User: The target is the cyanophage baseplate Pam3 plug gp18 domain-containing protein from Erwiniaceae.

Target sequence: MTITEIPLTPDNQLFDISINNIDYKMRIIWRESGWFLDLQNSDGADIIAGIPLVTGADLVAQYAYLQLGFGLWLFSDSSGNTAPGQYDLGYTAHLCIITEAA

Starting minibinder: SIGRYILFAFDPKGNIVDSRTFVAENLIIESLEIKDGFAVVRYKANGVEKEFKMPYKEGYKYEIFPVEDEQ

Predicted starting complex, target first:
Amino acid sequence: MTITEIPLTPDNQLFDISINNIDYKMRIIWRESGWFLDLQNSDGADIIAGIPLVTGADLVAQYAYLQLGFGLWLFSDSSGNTAPGQYDLGYTAHLCIITEAA
Amino acid sequence: SIGRYILFAFDPKGNIVDSRTFVAENLIIESLEIKDGFAVVRYKANGVEKEFKMPYKEGYKYEIFPVEDEQ
Repeated sequence: MTITEIPLTPDNQLFDISINNIDYKMRIIWRESGWFLDLQNSDGADIIAGIPLVTGADLVAQYAYLQLGFGLWLFSDSSGNTAPGQYDLGYTAHLCIITEAA
Repeated sequence: SIGRYILFAFDPKGNIVDSRTFVAENLIIESLEIKDGFAVVRYKANGVEKEFKMPYKEGYKYEIFPVEDEQ
């Protein structure tokens, strides 16, 4: 099991990322109710859209049928905090990739 | 330098059911022990000894992992 943090800032952002040698794009957007993640293929087409960035569970658990081969977790420095505030992303709230490449 | 680790609790099916992130300058994880109904992590953060306790549940696994930076 390998855990890798994606370095974020509290900004709307779109970036390329390679996971298990497969290229993706990730879009991070603040909306009225919180931070959201779109996972896109390398061409910018959505694989999963509108994932709420919350703690406590694998963010892609309900998408196991896609067989992505990785998990996404949001971890907070503050216990009991289920959703990051607008300025917490990348500071007290950490988006991490979990892969099985031990 | 800043170190990052995460403690996971795994249920008997291998699902992650609890977690705690450790972030500190010069972070050293010294031990993880089951003691008095807790999974106890002893660590040093910038030279200062510290301790964290997570409730222990029989049949669960507790394991601490380094967190790497995405490049």

Every structure and every verdict on binding here is computed, not measured.

How does the binder mutation E70L fare?

Reply: It ranks far higher than the start and becomes the reference. In the binder's C-terminal loop, E70 rests against target T4 and I17 and forms a backbone hydrogen bond with E5. Leucine keeps these contacts and adds target P7, suggesting that this largely nonpolar patch prefers a hydrophobic side chain.

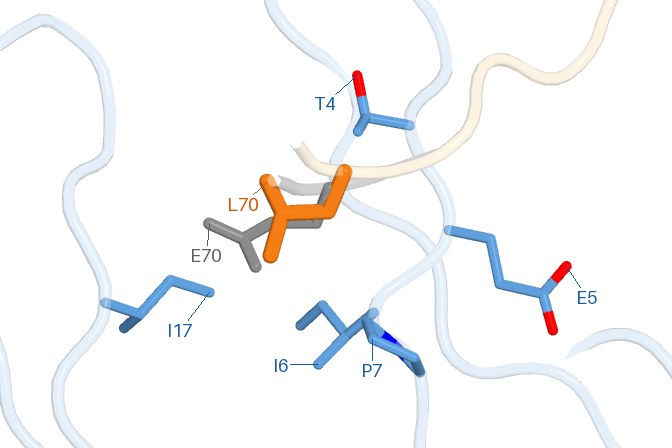
E70L beside target T4, E5, I6, P7 and I17, with the old side chain gray, the new one orange and target residues blue. In every panel, a dashed line is a polar contact in that particular model; only those that persist from model to model count as bonds in the text.

User: What about L70V?

Reply: This mutant scores far below the reference. Valine still meets target T4 and I17, but touches I6 instead of P7. Its shorter, branched side chain may fill the patch less well.

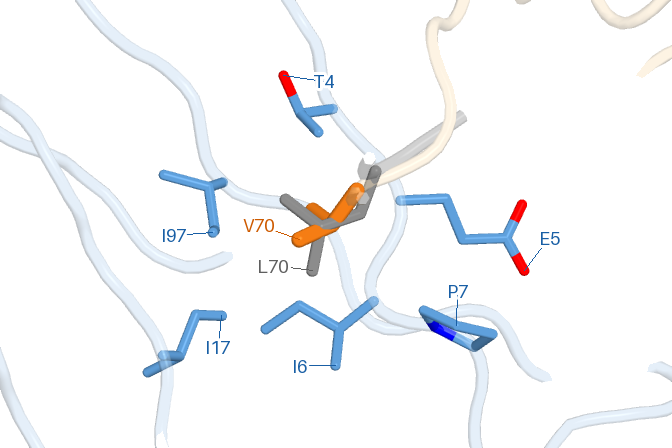
L70V with target T4, I6, P7 and I17.

User: And V67K, in the same loop?

Reply: It ranks much lower. V67 sits against target I3 and E5, whereas the mutant has no reliable predicted placement, so its contacts cannot be read. A long, charged side chain may fit poorly beside target I3.

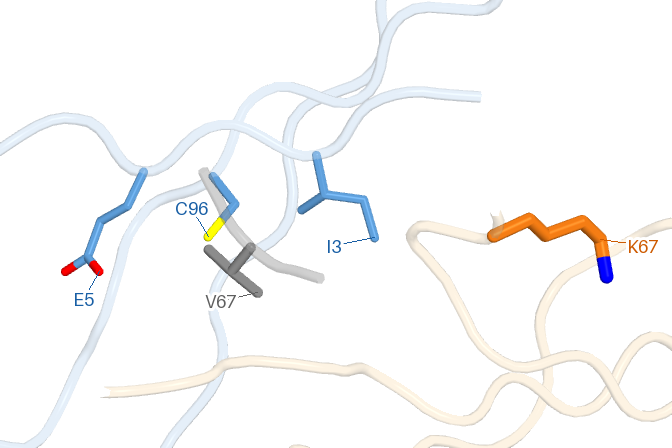
V67K laid onto the reference pose, near target I3, E5 and C96.

User: What does D69L do?

Reply: It scores far above the reference and is carried forward with E70L. D69 puts a negative charge near target E5, while leucine lies against E5 and P7, probably replacing repulsion with useful packing. Binder R20 and T21 also gain hydrogen bonds to the target backbone at D77 and S76, respectively.

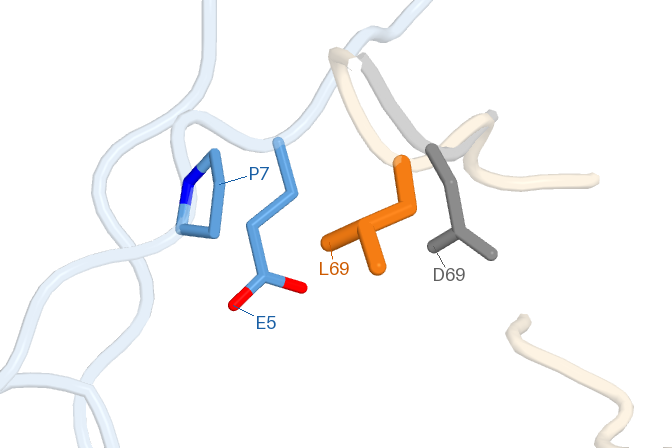
D69L next to target E5 and P7.

User: How does L70S compare?

Reply: It falls far below the reference. Here L70 contacts target T4, I6 and I17, and serine retains only I6 and the backbone bond to E5. It seems too small and polar to cover the patch. Binder T21 also loses its hydrogen bonds to the target backbone.

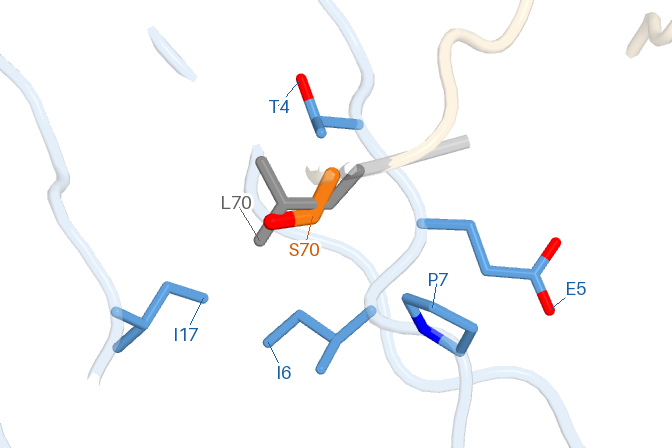
L70S among target T4, E5, I6 and I17.

User: What about T21L, on the binder's second strand?

Reply: It ranks about level, so T21 stays. Threonine hydrogen-bonds to target S76 and D77 and touches H94. Leucine keeps the backbone pairing with S76 and leans on D77 and H94, so packing may offset the lost polar contacts.

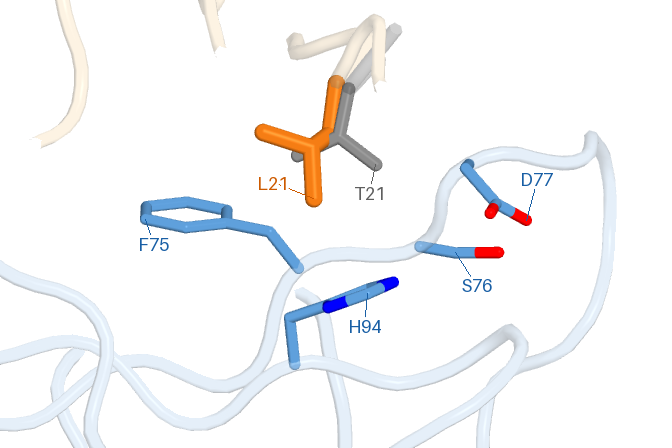
T21L facing target F75, S76, D77 and H94.

User: And T21P?

Reply: The ranking hardly moves. Proline, which has no backbone NH, gives up threonine's hydrogen bonds and meets target F75 instead. Binder R20 loses target D77 while binder R4 gains salt bridges to E5 and D77, which may compensate.

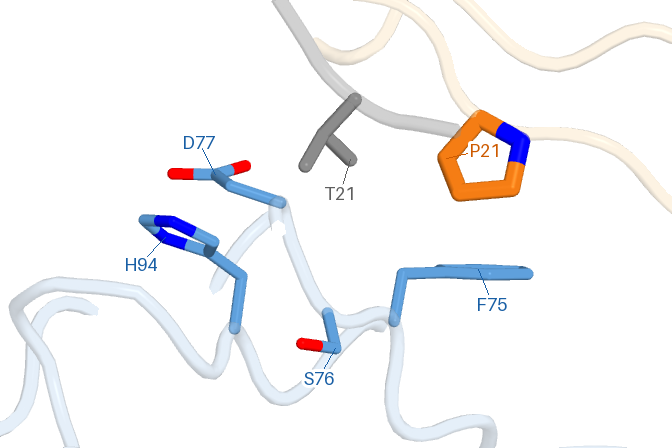
T21P with target F75, S76, D77 and H94.

User: What happens with L70E?

Reply: It scores below the reference. Glutamate keeps the backbone bond to target E5 and the contact with I17, but loses T4 and I6. That fits a preference for leucine's combination of reach and hydrophobicity.

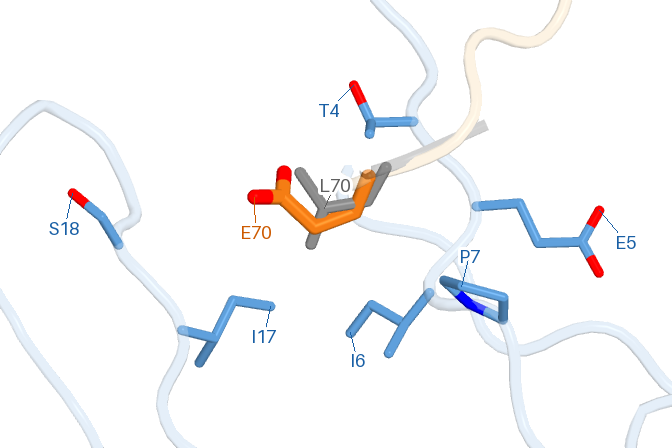
L70E near target T4, E5, I6 and I17.

User: How about S19I?

Reply: It roughly ties with the reference, and S19 remains. Either residue touches target F75 from the second strand, so extra hydrophobic bulk brings no new partner. Elsewhere, binder R4 gains contacts as R20 and T21 lose some.

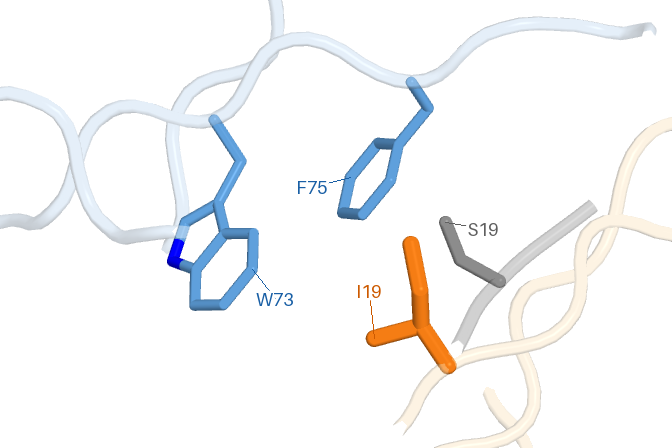
S19I beside target W73 and F75.

User: Where does I16Y land?

Reply: It ranks lower. I16, in a binder loop, lies against target W73. Tyrosine keeps that contact and reaches target G56, so the local contacts do not explain the drop, though the larger ring may be harder to accommodate.

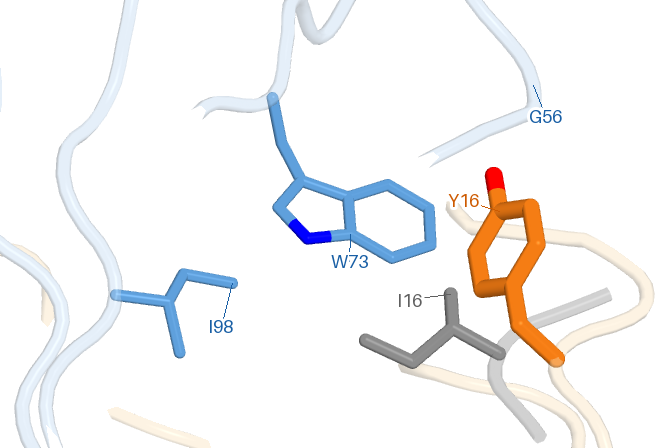
I16Y with target G56, W73 and I98.

User: And P66M, on the sixth strand?

Reply: This mutant scores far below the reference. Both residues only graze target I3. Proline may instead restrain the backbone leading into the C-terminal loop. Distant contacts shift too, with binder S19 and R20 losing target partners and R4 gaining some.

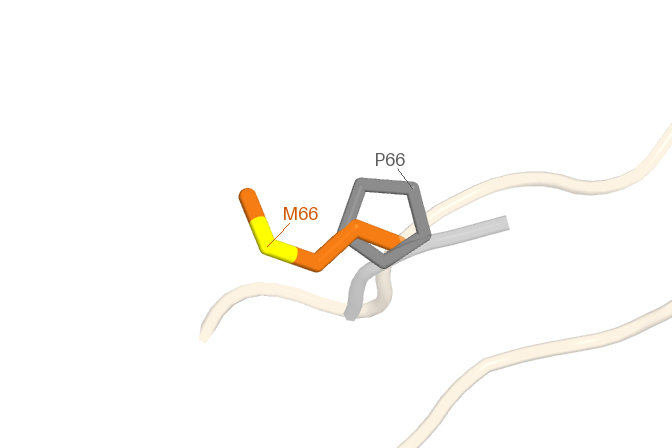
P66M, with no target residue close enough to be drawn.

User: What does A9I do on the first strand?

Reply: It ranks below the reference. Neither residue makes lasting contact with the target. The added bulk could disturb the binder's own packing, which would fit binder R20 and T21 losing hydrogen bonds to target D77 and S76.

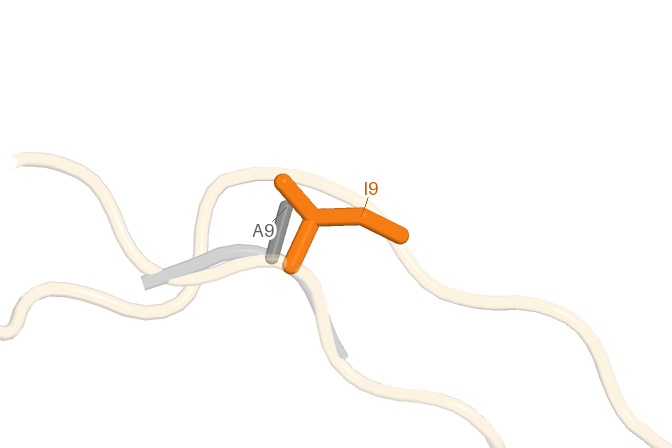
A9I, with no target residue within drawing range.

User: What about T21F?

Reply: It scores above the reference and replaces it. Phenylalanine sheds threonine's side-chain hydrogen bonds, keeps the backbone pairing with target S76, and packs against both F75 and H94. Leucine and proline each meet only one of those rings, so engaging both plausibly explains the gain. Binder R4 also picks up target E5, and binder I6 reaches target I3.

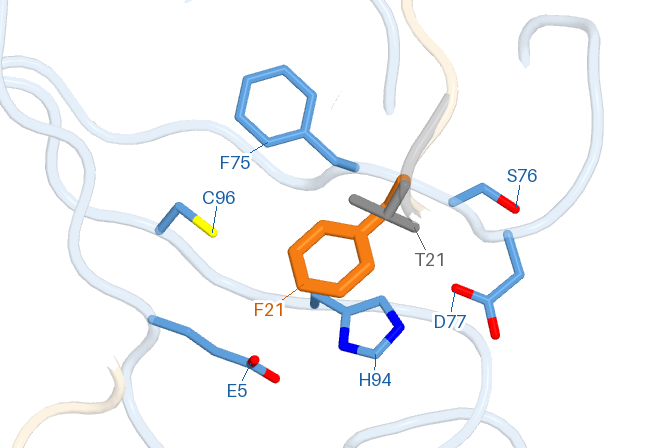
T21F among target F75, S76, D77 and H94.

User: How does I6V in the binder compare?

Reply: It scores about the same, so isoleucine stays. From the first strand, valine still reaches target F75 but no longer I3, a contact that appears dispensable.

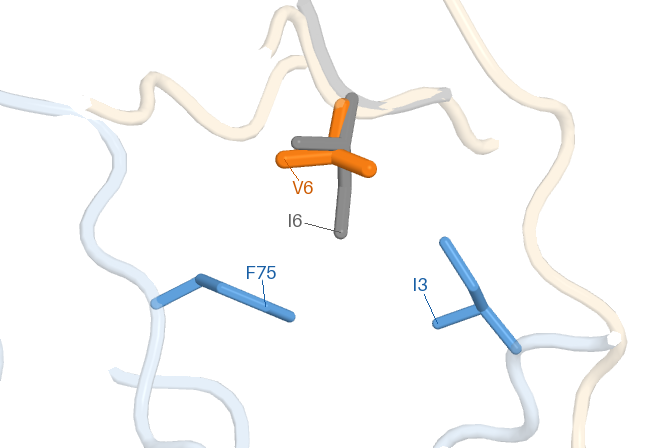
Binder I6V beside target I3 and F75.

User: And F8L, along that strand?

Reply: There is little change in rank, and F8 is retained. Its ring spans target M1, I3 and F75, while leucine holds only F75. A smaller hydrophobic residue seems sufficient.

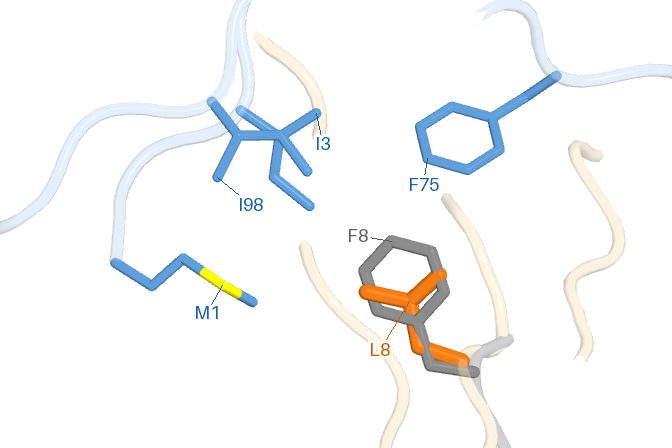
F8L with target M1, I3, F75 and I98.

User: What comes of E68K?

Reply: It ranks alongside the reference, which is unchanged. Both residues pair with target I3 and E5 through backbone hydrogen bonds, which probably explains why this loop position tolerates a charge reversal.

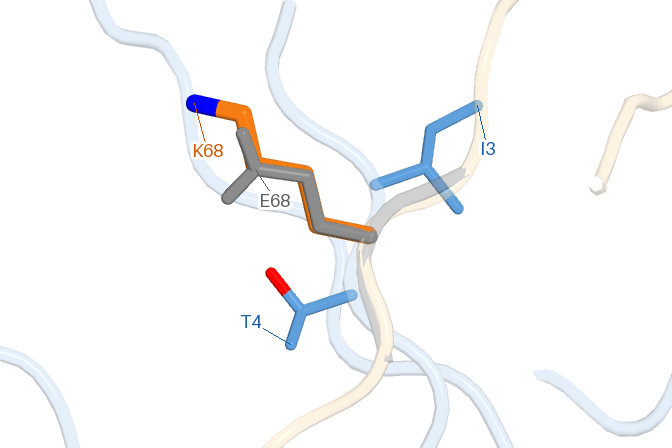
E68K near target I3 and T4.

User: How about F10V?

Reply: It scores lower. F10, on the first strand, only brushes target M1, and valine has no consistent target contact. Binder I6 also loses target I3, but that loss is tolerated in other mutants. The ring may help support the binder's fold.

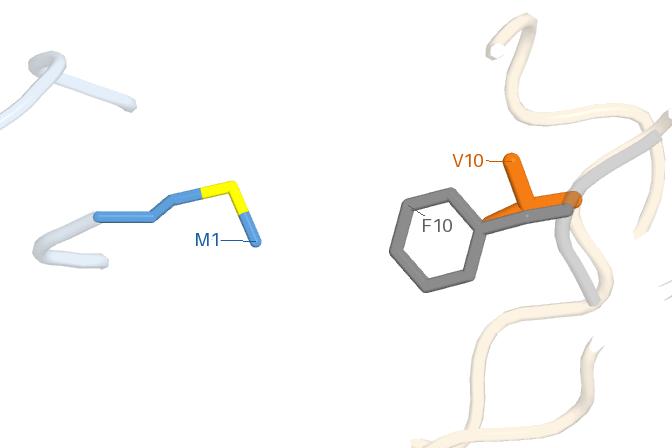
F10V beside target M1.

User: And F21E?

Reply: It ranks far lower, so F21 stays. Glutamate still touches target F75 but loses H94 and the backbone bond to S76, and binder R20 lets go of target D77. A negative charge near D77 may compound the loss of the ring.

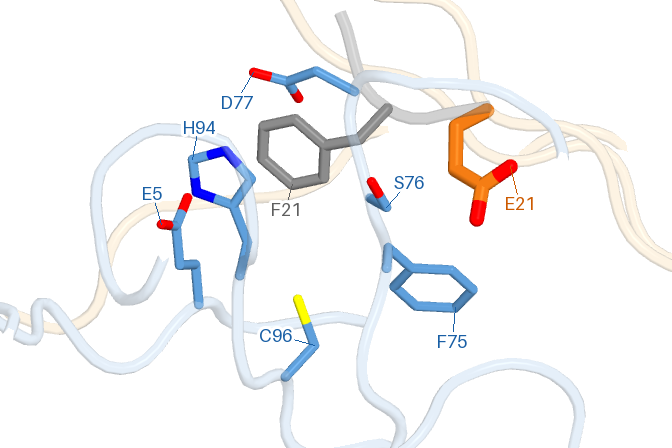
F21E facing target F75, S76, D77 and H94.

User: Which design ranks highest overall?

Reply: T21F+D69L+E70L, which scores far above the start and has a confidently predicted interface.

Its sequence: SIGRYILFAFDPKGNIVDSRFFVAENLIIESLEIKDGFAVVRYKANGVEKEFKMPYKEGYKYEIFPVELLQ

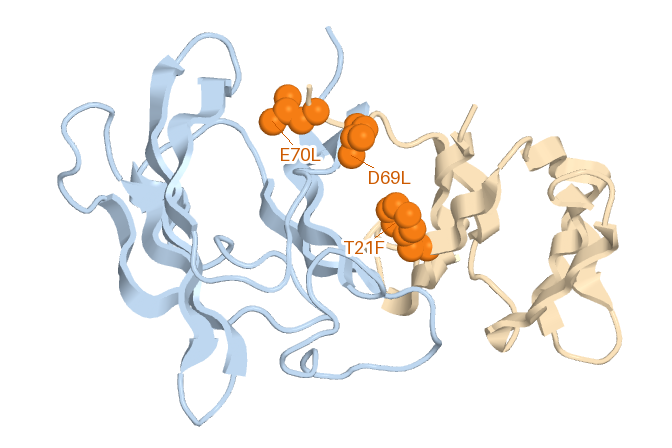
The whole final complex, with the target pale blue, the binder pale orange and the side chains of T21F+D69L+E70L as orange spheres.

User: What does this target want from a binder?

Reply: The predictions favor a loop that pairs its backbone with target I3 and E5 and adds hydrophobic side chains. Binder V67 lies over target I3, L69 against E5 and P7, and L70 across T4, I6 and I17. Position 68 accepts either charge.

They also favor an aromatic ring at binder position 21, meeting target F75 and H94 while its backbone pairs with S76, and isoleucine over tyrosine at 16, beside target W73. Binder positions 6 and 8 each tolerate a smaller hydrophobic residue, and isoleucine adds nothing at 19.

For predicted binding, avoid acidic residues at 21, 69 and 70, short side chains at 70, and lysine at 67. Keep binder A9, F10 and P66, whose replacements rank lower despite little or no direct contact with the target.